Biochemist: The target is a DUF1858 domain-containing protein from Chloroflexota.

Target sequence: MKDEIVAHSLPTSDMTVAEVLEYWPETVSVFQDFKTACVGCVMAPFDTMSDVARIYQLELSEIIEALHRAVKMADQDGGPATD

Starting antibody Fv, numbered sequentially along each chain: VH: EVQLQESGPSLVKPSQTLSLTCSVTGDSITSGIWSWIRKFPGNKLEYMGYIGSTGSTYYHPSLKSRISITRDTSKNQYYLQLNSVTTEDTATYYCARSPNAYWGQGTSVTVSS VL: DIVLTQSPATLSVTPGDSVSLSCRASQSIGQRLHWYQQKSHESPRLLIKYANERLSGIPSRFSGSGSGTDFTLSINSVETEDFGMYFCQQTLELPATFGGGTKLEIK

Backbone model:
Amino acid sequence: MKDEIVAHSLPTSDMTVAEVLEYWPETVSVFQDFKTACVGCVMAPFDTMSDVARIYQLELSEIIEALHRAVKMADQDGGPATD
Amino acid sequence: EVQLQESGPSLVKPSQTLSLTCSVTGDSITSGIWSWIRKFPGNKLEYMGYIGSTGSTYYHPSLKSRISITRDTSKNQYYLQLNSVTTEDTATYYCARSPNAYWGQGTSVTVSS
Amino acid sequence: DIVLTQSPATLSVTPGDSVSLSCRASQSIGQRLHWYQQKSHESPRLLIKYANERLSGIPSRFSGSGSGTDFTLSINSVETEDFGMYFCQQTLELPATFGGGTKLEIK
């Protein structure tokens, strides 16, 4: 078991799009928002978060923070959806 | 280091079910995406499908009526079943972890009377 | 399905030659093109990911280029250990299809 997936309980830059969506389905809105904001951008299932940032010249930290926010909001009692 | 090893019969008769096992060491199959890929005579590779972290599956559309990918997390193994095989299913079968930097050695399966 | 067409089917070369292998996609796949080497009786080995990113441990004589639909794997000064099959794979969408391969063989 990869320590980053289990030990941190949050998405990491080394995880693929498919892994993040499977383990934290609530992150789907982050990927949908990215697709809406970036015409022609595609989140391929085997891309890591680092790959996405590099391919599209995006700030990796911003992507990771958005994913973490979505995960944390899903853990909260009654928190609003961020999409 | 992640290591994958295929096992199963090398000869299967037409119309029977091909059953293969992938034994994984160095990481848990409850993390990541675990694929089956085959190489036909003549060097054509085909992506067959995967089983993901939660046990959800994807199957190549041309195979989905005959294929099943399952797992046993307590043994850290995942499995391929391919029903109703024909001689056209003769191939070397690989298990692989996505992204596909980790491959098993491959197992050769012949479908013949 | 996205079709990948590799050419030529066979390259016959002498060690020391430099070669280029082509992979063309039926639609744009951005940079989601990966190159594998497969020697006889071995499993595929990933050489280049995302069109141009050489994996750790892969000799610098291997390089990749291209984006969109046209991709090239280059081998500068082929060594005897380089002979074998080369496959490209796209991962833009499932199924993650492979090209038909290029055989690199000794002349």

Structural biologist: Every structure and effect here comes from a computed prediction of the interface, not from measurement.

Biochemist: What does heavy-chain S31R, in CDR-H1, do?

Structural biologist: It is predicted to be beneficial. Serine only grazes target Glu19, whereas the longer arginine rests against target His8. Heavy-chain Tyr47 also gains contact with target Phe46. The added packing may explain the gain, and this mutant becomes the reference, the design we build on and compare against.

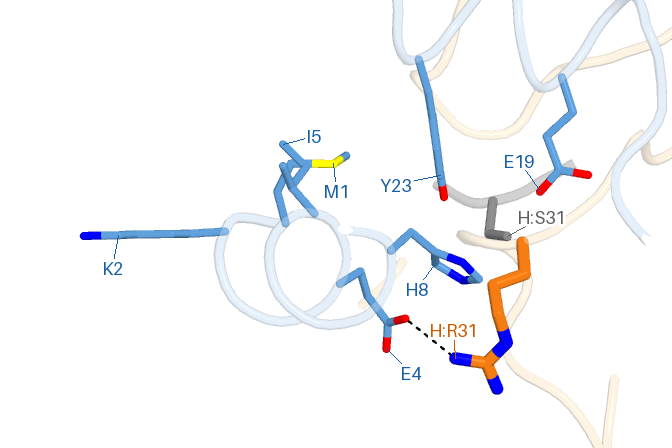
Heavy-chain S31R near target His8 and Glu19, with the old side chain gray, the new one orange and target residues blue. In every panel, a dashed line is a polar contact in that particular model; some don't hold up in repeat predictions, and the text doesn't count them.

Biochemist: And heavy-chain Y50D with light-chain R32E?

Structural biologist: The modelled interface deteriorates sharply, with no reliable pose. In the reference, heavy-chain Tyr50 lies against target Phe46, and light-chain Arg32 forms a salt bridge with target Asp47. Carboxylates would plausibly suit neither neighbour, but their effects can't be separated.

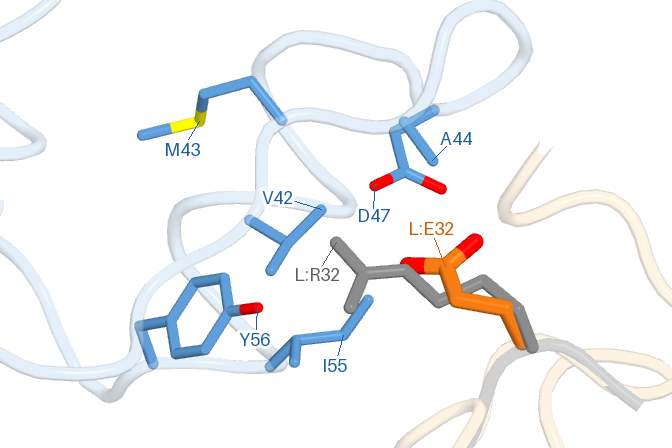
Light-chain R32E, superimposed on the reference pose, near target Val42, Asp47 and Tyr56.

Biochemist: What about heavy-chain R31S, G52L and S98Y with light-chain R32H?

Structural biologist: Together they are expected to enhance affinity. On the heavy chain, restoring Ser31 gives up target His8, but Leu52 packs against target Glu19 and Glu22, where glycine offered little, and Tyr98 brings a ring to target Phe46. Light-chain His32 hydrogen-bonds to target Asp47, replacing arginine's salt bridge and wider network, while light-chain Ala96 gains contact with Phe46. Better packing may outweigh the lost polar bonds, though no single change can take the credit. All four carry forward.

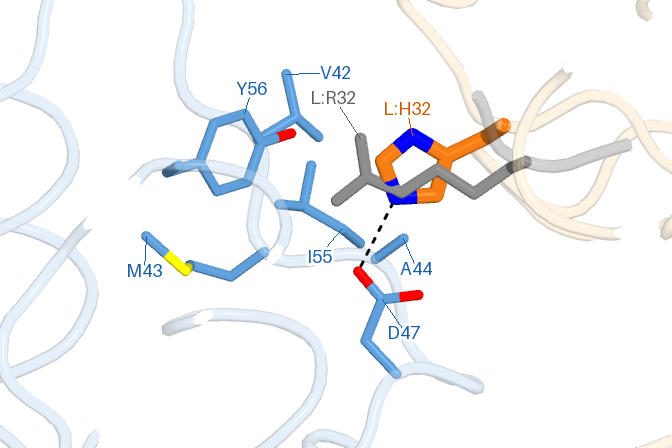
Light-chain R32H among target Val42, Asp47, Ile55 and Tyr56.

Biochemist: How do heavy-chain P99V and light-chain L94F fare in the CDR3 loops?

Structural biologist: The predicted effect is strongly negative. The proline sits against target Thr16 and Thr48, and valine loses both. The leucine touches target Pro45 and Phe46, while phenylalanine keeps only Phe46. Shape seems to matter here beyond hydrophobicity.

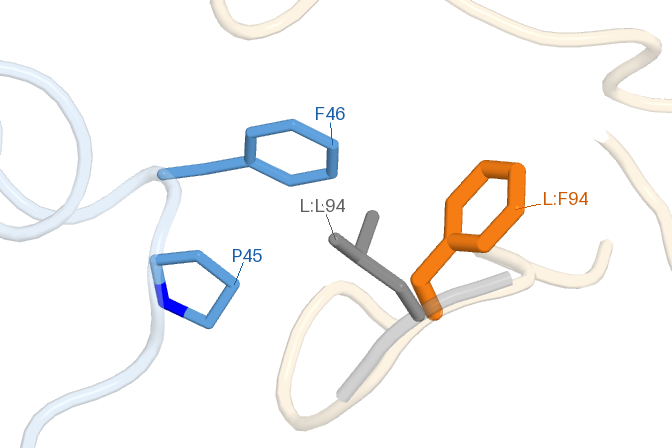
Light-chain L94F beside target Pro45 and Phe46.

Biochemist: Suppose we combine heavy-chain L52H and light-chain E53Q.

Structural biologist: The modelled interaction gets much weaker, and the antibody can't be placed with confidence. The changes remove the leucine lying along target Glu19 and Glu22 and the charge that pairs with target Arg54. Either loss could contribute.

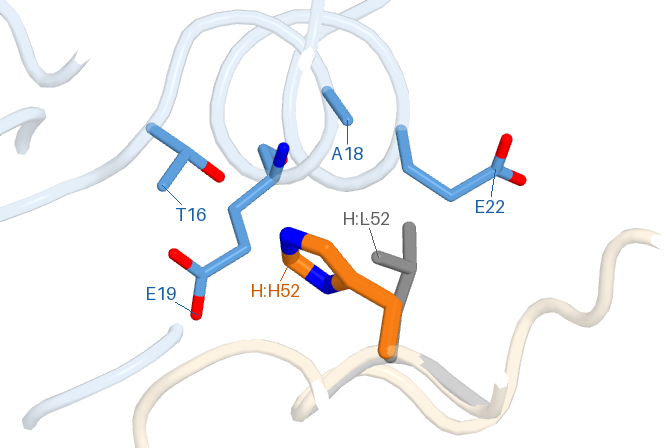
Heavy-chain L52H, overlaid on the reference pose, near target Glu19 and Glu22.

Biochemist: What of heavy-chain G32K and L52Y plus light-chain Q31F and L92I?

Structural biologist: That mutant is predicted to be highly deleterious. Heavy-chain Lys32 keeps the backbone hydrogen bond to target Glu19, and Tyr52 trades packing on that glutamate for target Ala18. The light-chain replacements touch much what their predecessors did, but light-chain Leu94 and Ala96 lose target Pro45 and Phe46, respectively. These modest shifts don't fully explain so large a drop.

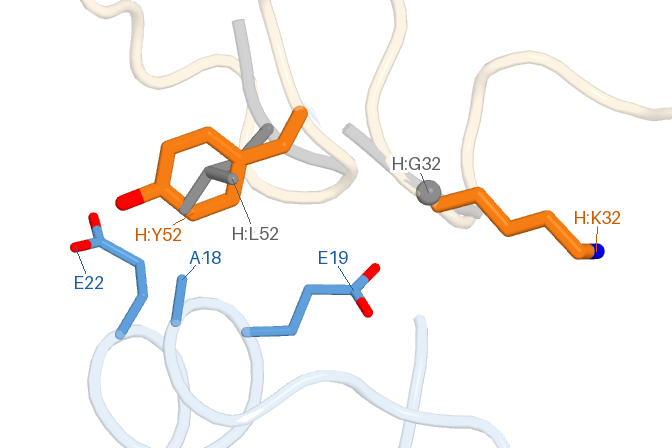
Heavy-chain L52Y and G32K with target Ala18, Glu19 and Glu22.

Biochemist: And heavy-chain I33N alone?

Structural biologist: It is expected to reduce affinity. This CDR-H1 isoleucine spans target Thr16 and Phe46. Asparagine retains only Phe46, and light-chain Ala96 loses its contact with that ring. A polar amide is probably a poor substitute for branched hydrocarbon here.

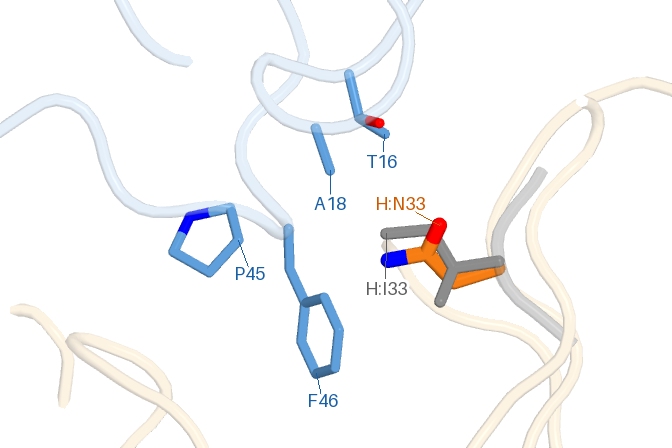
Heavy-chain I33N near target Thr16 and Phe46.

Biochemist: Next door, what does heavy-chain G32L do?

Structural biologist: Its predicted effect is severely negative, and no dependable pose emerges. Glycine bonds to target Glu19 through its backbone. Since this change stands alone, I infer that the site has little room for a side chain, or needs a backbone shape that glycine adopts easily.

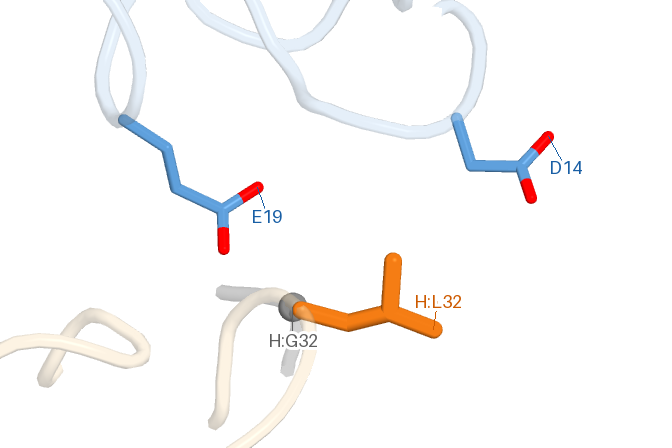
Heavy-chain G32L, placed on the reference pose, with target Asp14 and Glu19.

Biochemist: How about heavy-chain T30S and I33D with light-chain T91S and L92I?

Structural biologist: The modelled interface deteriorates badly, leaving the pose uncertain. In the reference, heavy-chain Thr30 has no consistent contact, while light-chain Thr91 and Leu92 meet target Phe46 and Val42, respectively. Replacing heavy-chain Ile33 with a charge beside Phe46 is a plausible cause, given the asparagine result, but it isn't isolated.

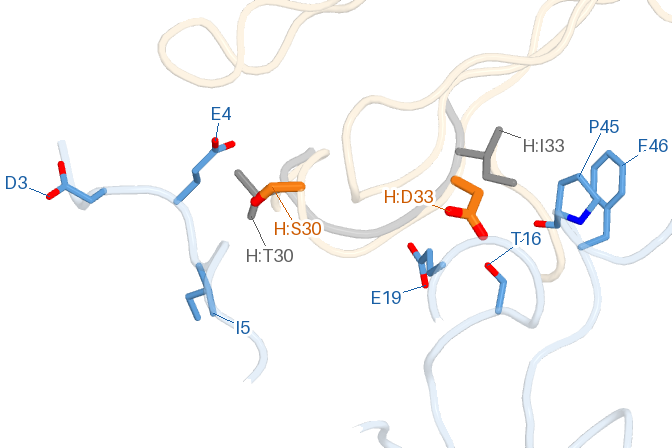
Heavy-chain I33D and T30S with target residues including Thr16, Glu19 and Phe46.

Biochemist: What happens with heavy-chain G32E and light-chain H32Y?

Structural biologist: They are expected to reduce affinity greatly. Yet tyrosine keeps histidine's hydrogen bond to target Asp47 and adds others to target Tyr56 and the Val42 backbone, although light-chain Tyr50 stops packing against Asp47. The glutamate retains the backbone bond to target Glu19, but brings bulk and like charge near it. Losing the glycine may outweigh the added contacts.

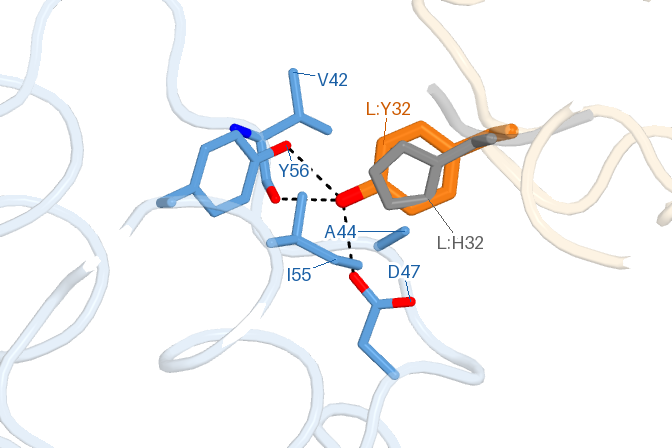
Light-chain H32Y among target Val42, Ala44, Asp47 and Tyr56.

Biochemist: And heavy-chain G32T, Y50N and S56N with light-chain E53L?

Structural biologist: Here the modelled interaction gets far weaker. Heavy-chain Asn56 preserves the contacts with target Glu22, but threonine loses the backbone bond to target Glu19, and leucine offers target Arg54 packing without a salt bridge. Heavy-chain Asn50 hardly reaches target Phe46, which also loses light-chain Thr91 and Ala96. Uncovering that ring probably contributes.

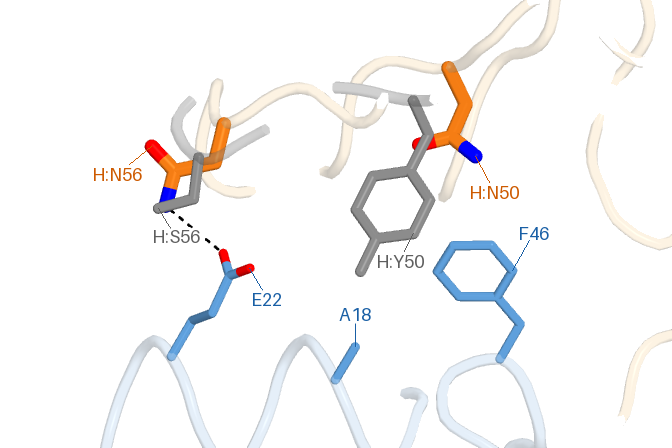
Heavy-chain S56N and Y50N with target Ala18, Glu22 and Phe46.

Biochemist: What does heavy-chain I33Y do by itself?

Structural biologist: It is predicted to be strongly deleterious. There is no trustworthy pose to inspect, but tyrosine may be too large for isoleucine's place against target Thr16 and Phe46. Taken with asparagine, this suggests a need for a compact, nonpolar side chain.

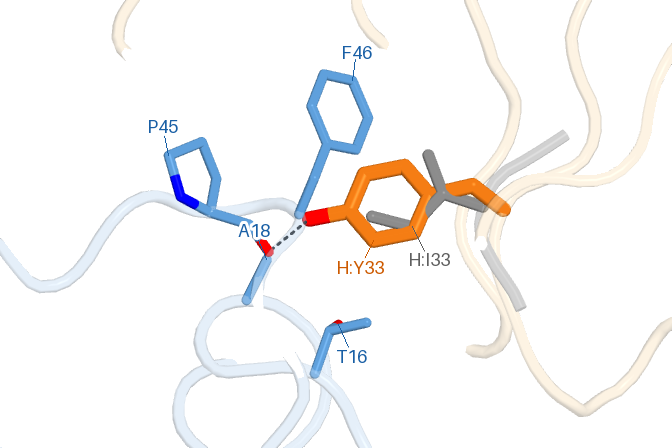
Heavy-chain I33Y near target Thr16, Pro45 and Phe46.

Biochemist: How does heavy-chain S56A with light-chain E53K compare?

Structural biologist: The pair is predicted to be neutral, so the reference stays. Alanine still touches target Glu22 but loses serine's hydrogen bond. Lysine replaces the salt bridge to target Arg54 with packing, despite their like charges, and light-chain His32 gains contact with target Ile55. Either those polar bonds matter little or the new packing compensates.

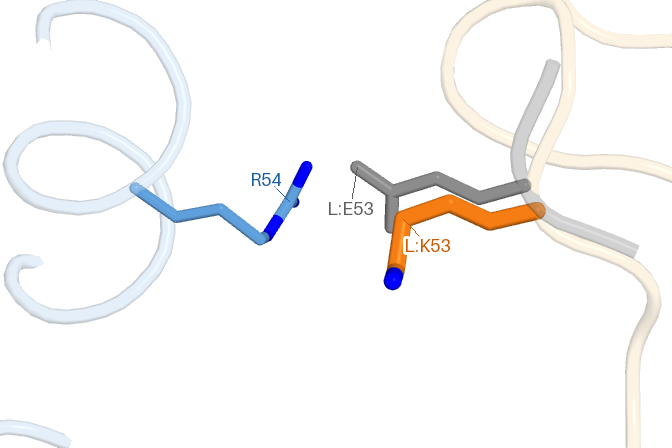
Light-chain E53K beside target Arg54.

Biochemist: What about heavy-chain Y98D with light-chain H32R?

Structural biologist: The predicted effect is large and negative. Arginine recovers its original network, including the salt bridge to target Asp47. Aspartate still touches target Phe46, but substitutes a charge for an aromatic ring, and light-chain Ala96 loses Phe46. Since earlier references accommodate the arginine, I suspect the aspartate.

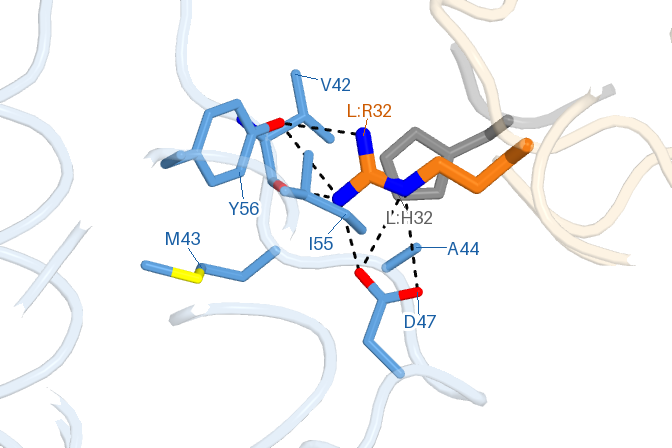
Light-chain H32R with target Val42, Ala44, Asp47 and Tyr56.

Biochemist: And heavy-chain S56D with light-chain E53D?

Structural biologist: This mutant is expected to reduce affinity substantially, and its placement is unresolved. The heavy-chain aspartate could repel target Glu22, serine's hydrogen-bond partner. The light-chain one keeps its charge but has less reach toward target Arg54.

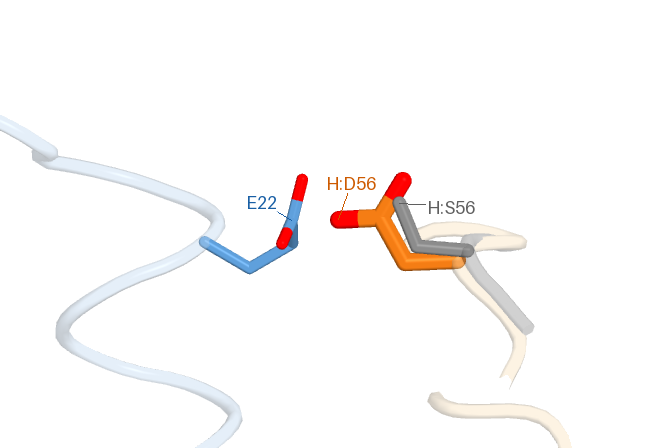
Heavy-chain S56D, superimposed on the reference pose, beside target Glu22.

Biochemist: What do heavy-chain T54A and S56G do?

Structural biologist: The modelled interface improves, and both changes are kept. Alanine preserves threonine's packing against target Glu22 and Tyr23. Serine's side chain is gone, but heavy-chain Ala54, Gly55 and Gly56 now make backbone hydrogen bonds to Glu22. Heavy-chain Ser53 gains packing against Tyr23, while heavy-chain Leu52 loses target Glu19. Smaller residues may let CDR-H2 wrap its backbone around the Glu22 carboxylate.

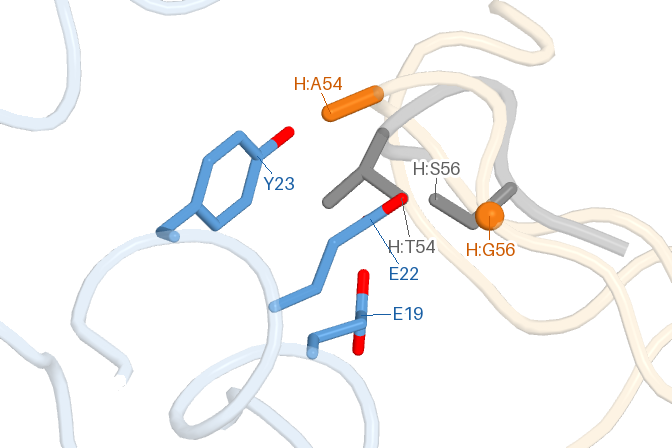
Heavy-chain T54A and S56G with target Glu19, Glu22 and Tyr23.

Biochemist: Which design is best overall?

Structural biologist: That one, which is expected to enhance affinity greatly over the start and has a confidently predicted interface. It carries heavy-chain G52L, T54A, S56G and S98Y, plus light-chain R32H.

Its sequence is: VH: EVQLQESGPSLVKPSQTLSLTCSVTGDSITSGIWSWIRKFPGNKLEYMGYILSAGGTYYHPSLKSRISITRDTSKNQYYLQLNSVTTEDTATYYCARYPNAYWGQGTSVTVSS VL: DIVLTQSPATLSVTPGDSVSLSCRASQSIGQHLHWYQQKSHESPRLLIKYANERLSGIPSRFSGSGSGTDFTLSINSVETEDFGMYFCQQTLELPATFGGGTKLEIK

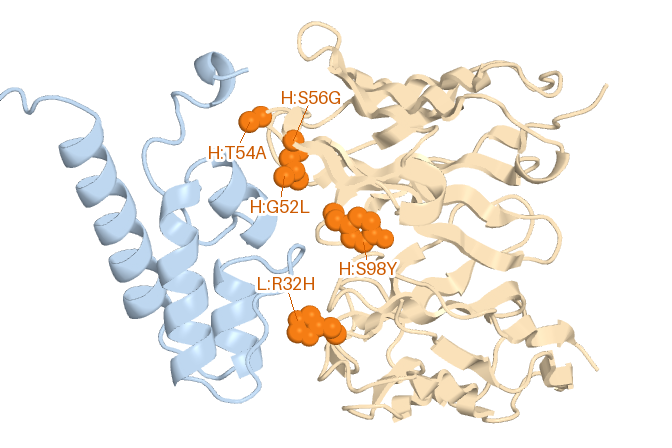
The final complex, with the target pale blue, the antibody pale orange and side chains that differ from the start as orange spheres.

Biochemist: So what does this target want from a binder?

Structural biologist: The predictions favor an aromatic and largely nonpolar enclosure for target Phe46, built from heavy-chain Ile33, Tyr47, Tyr50 and Tyr98 and light-chain Thr91, Leu94 and Ala96. Beside it, heavy-chain Pro99 covers target Thr16 and Thr48.

For target Glu19 and Glu22, they favor backbone hydrogen bonds from small residues, namely heavy-chain Gly32, Ala54, Gly55 and Gly56, with Leu52 packing alongside. Light-chain His32 and Tyr50 supply hydrogen bonds to target Asp47, while the salt bridge from light-chain Glu53 to target Arg54 appears negotiable.

The clearest things to avoid are bulk at heavy-chain position 32 and a polar or oversized replacement for heavy-chain Ile33. Combined changes also argue, less directly, against acidic side chains facing target Phe46, Glu22 or Asp47.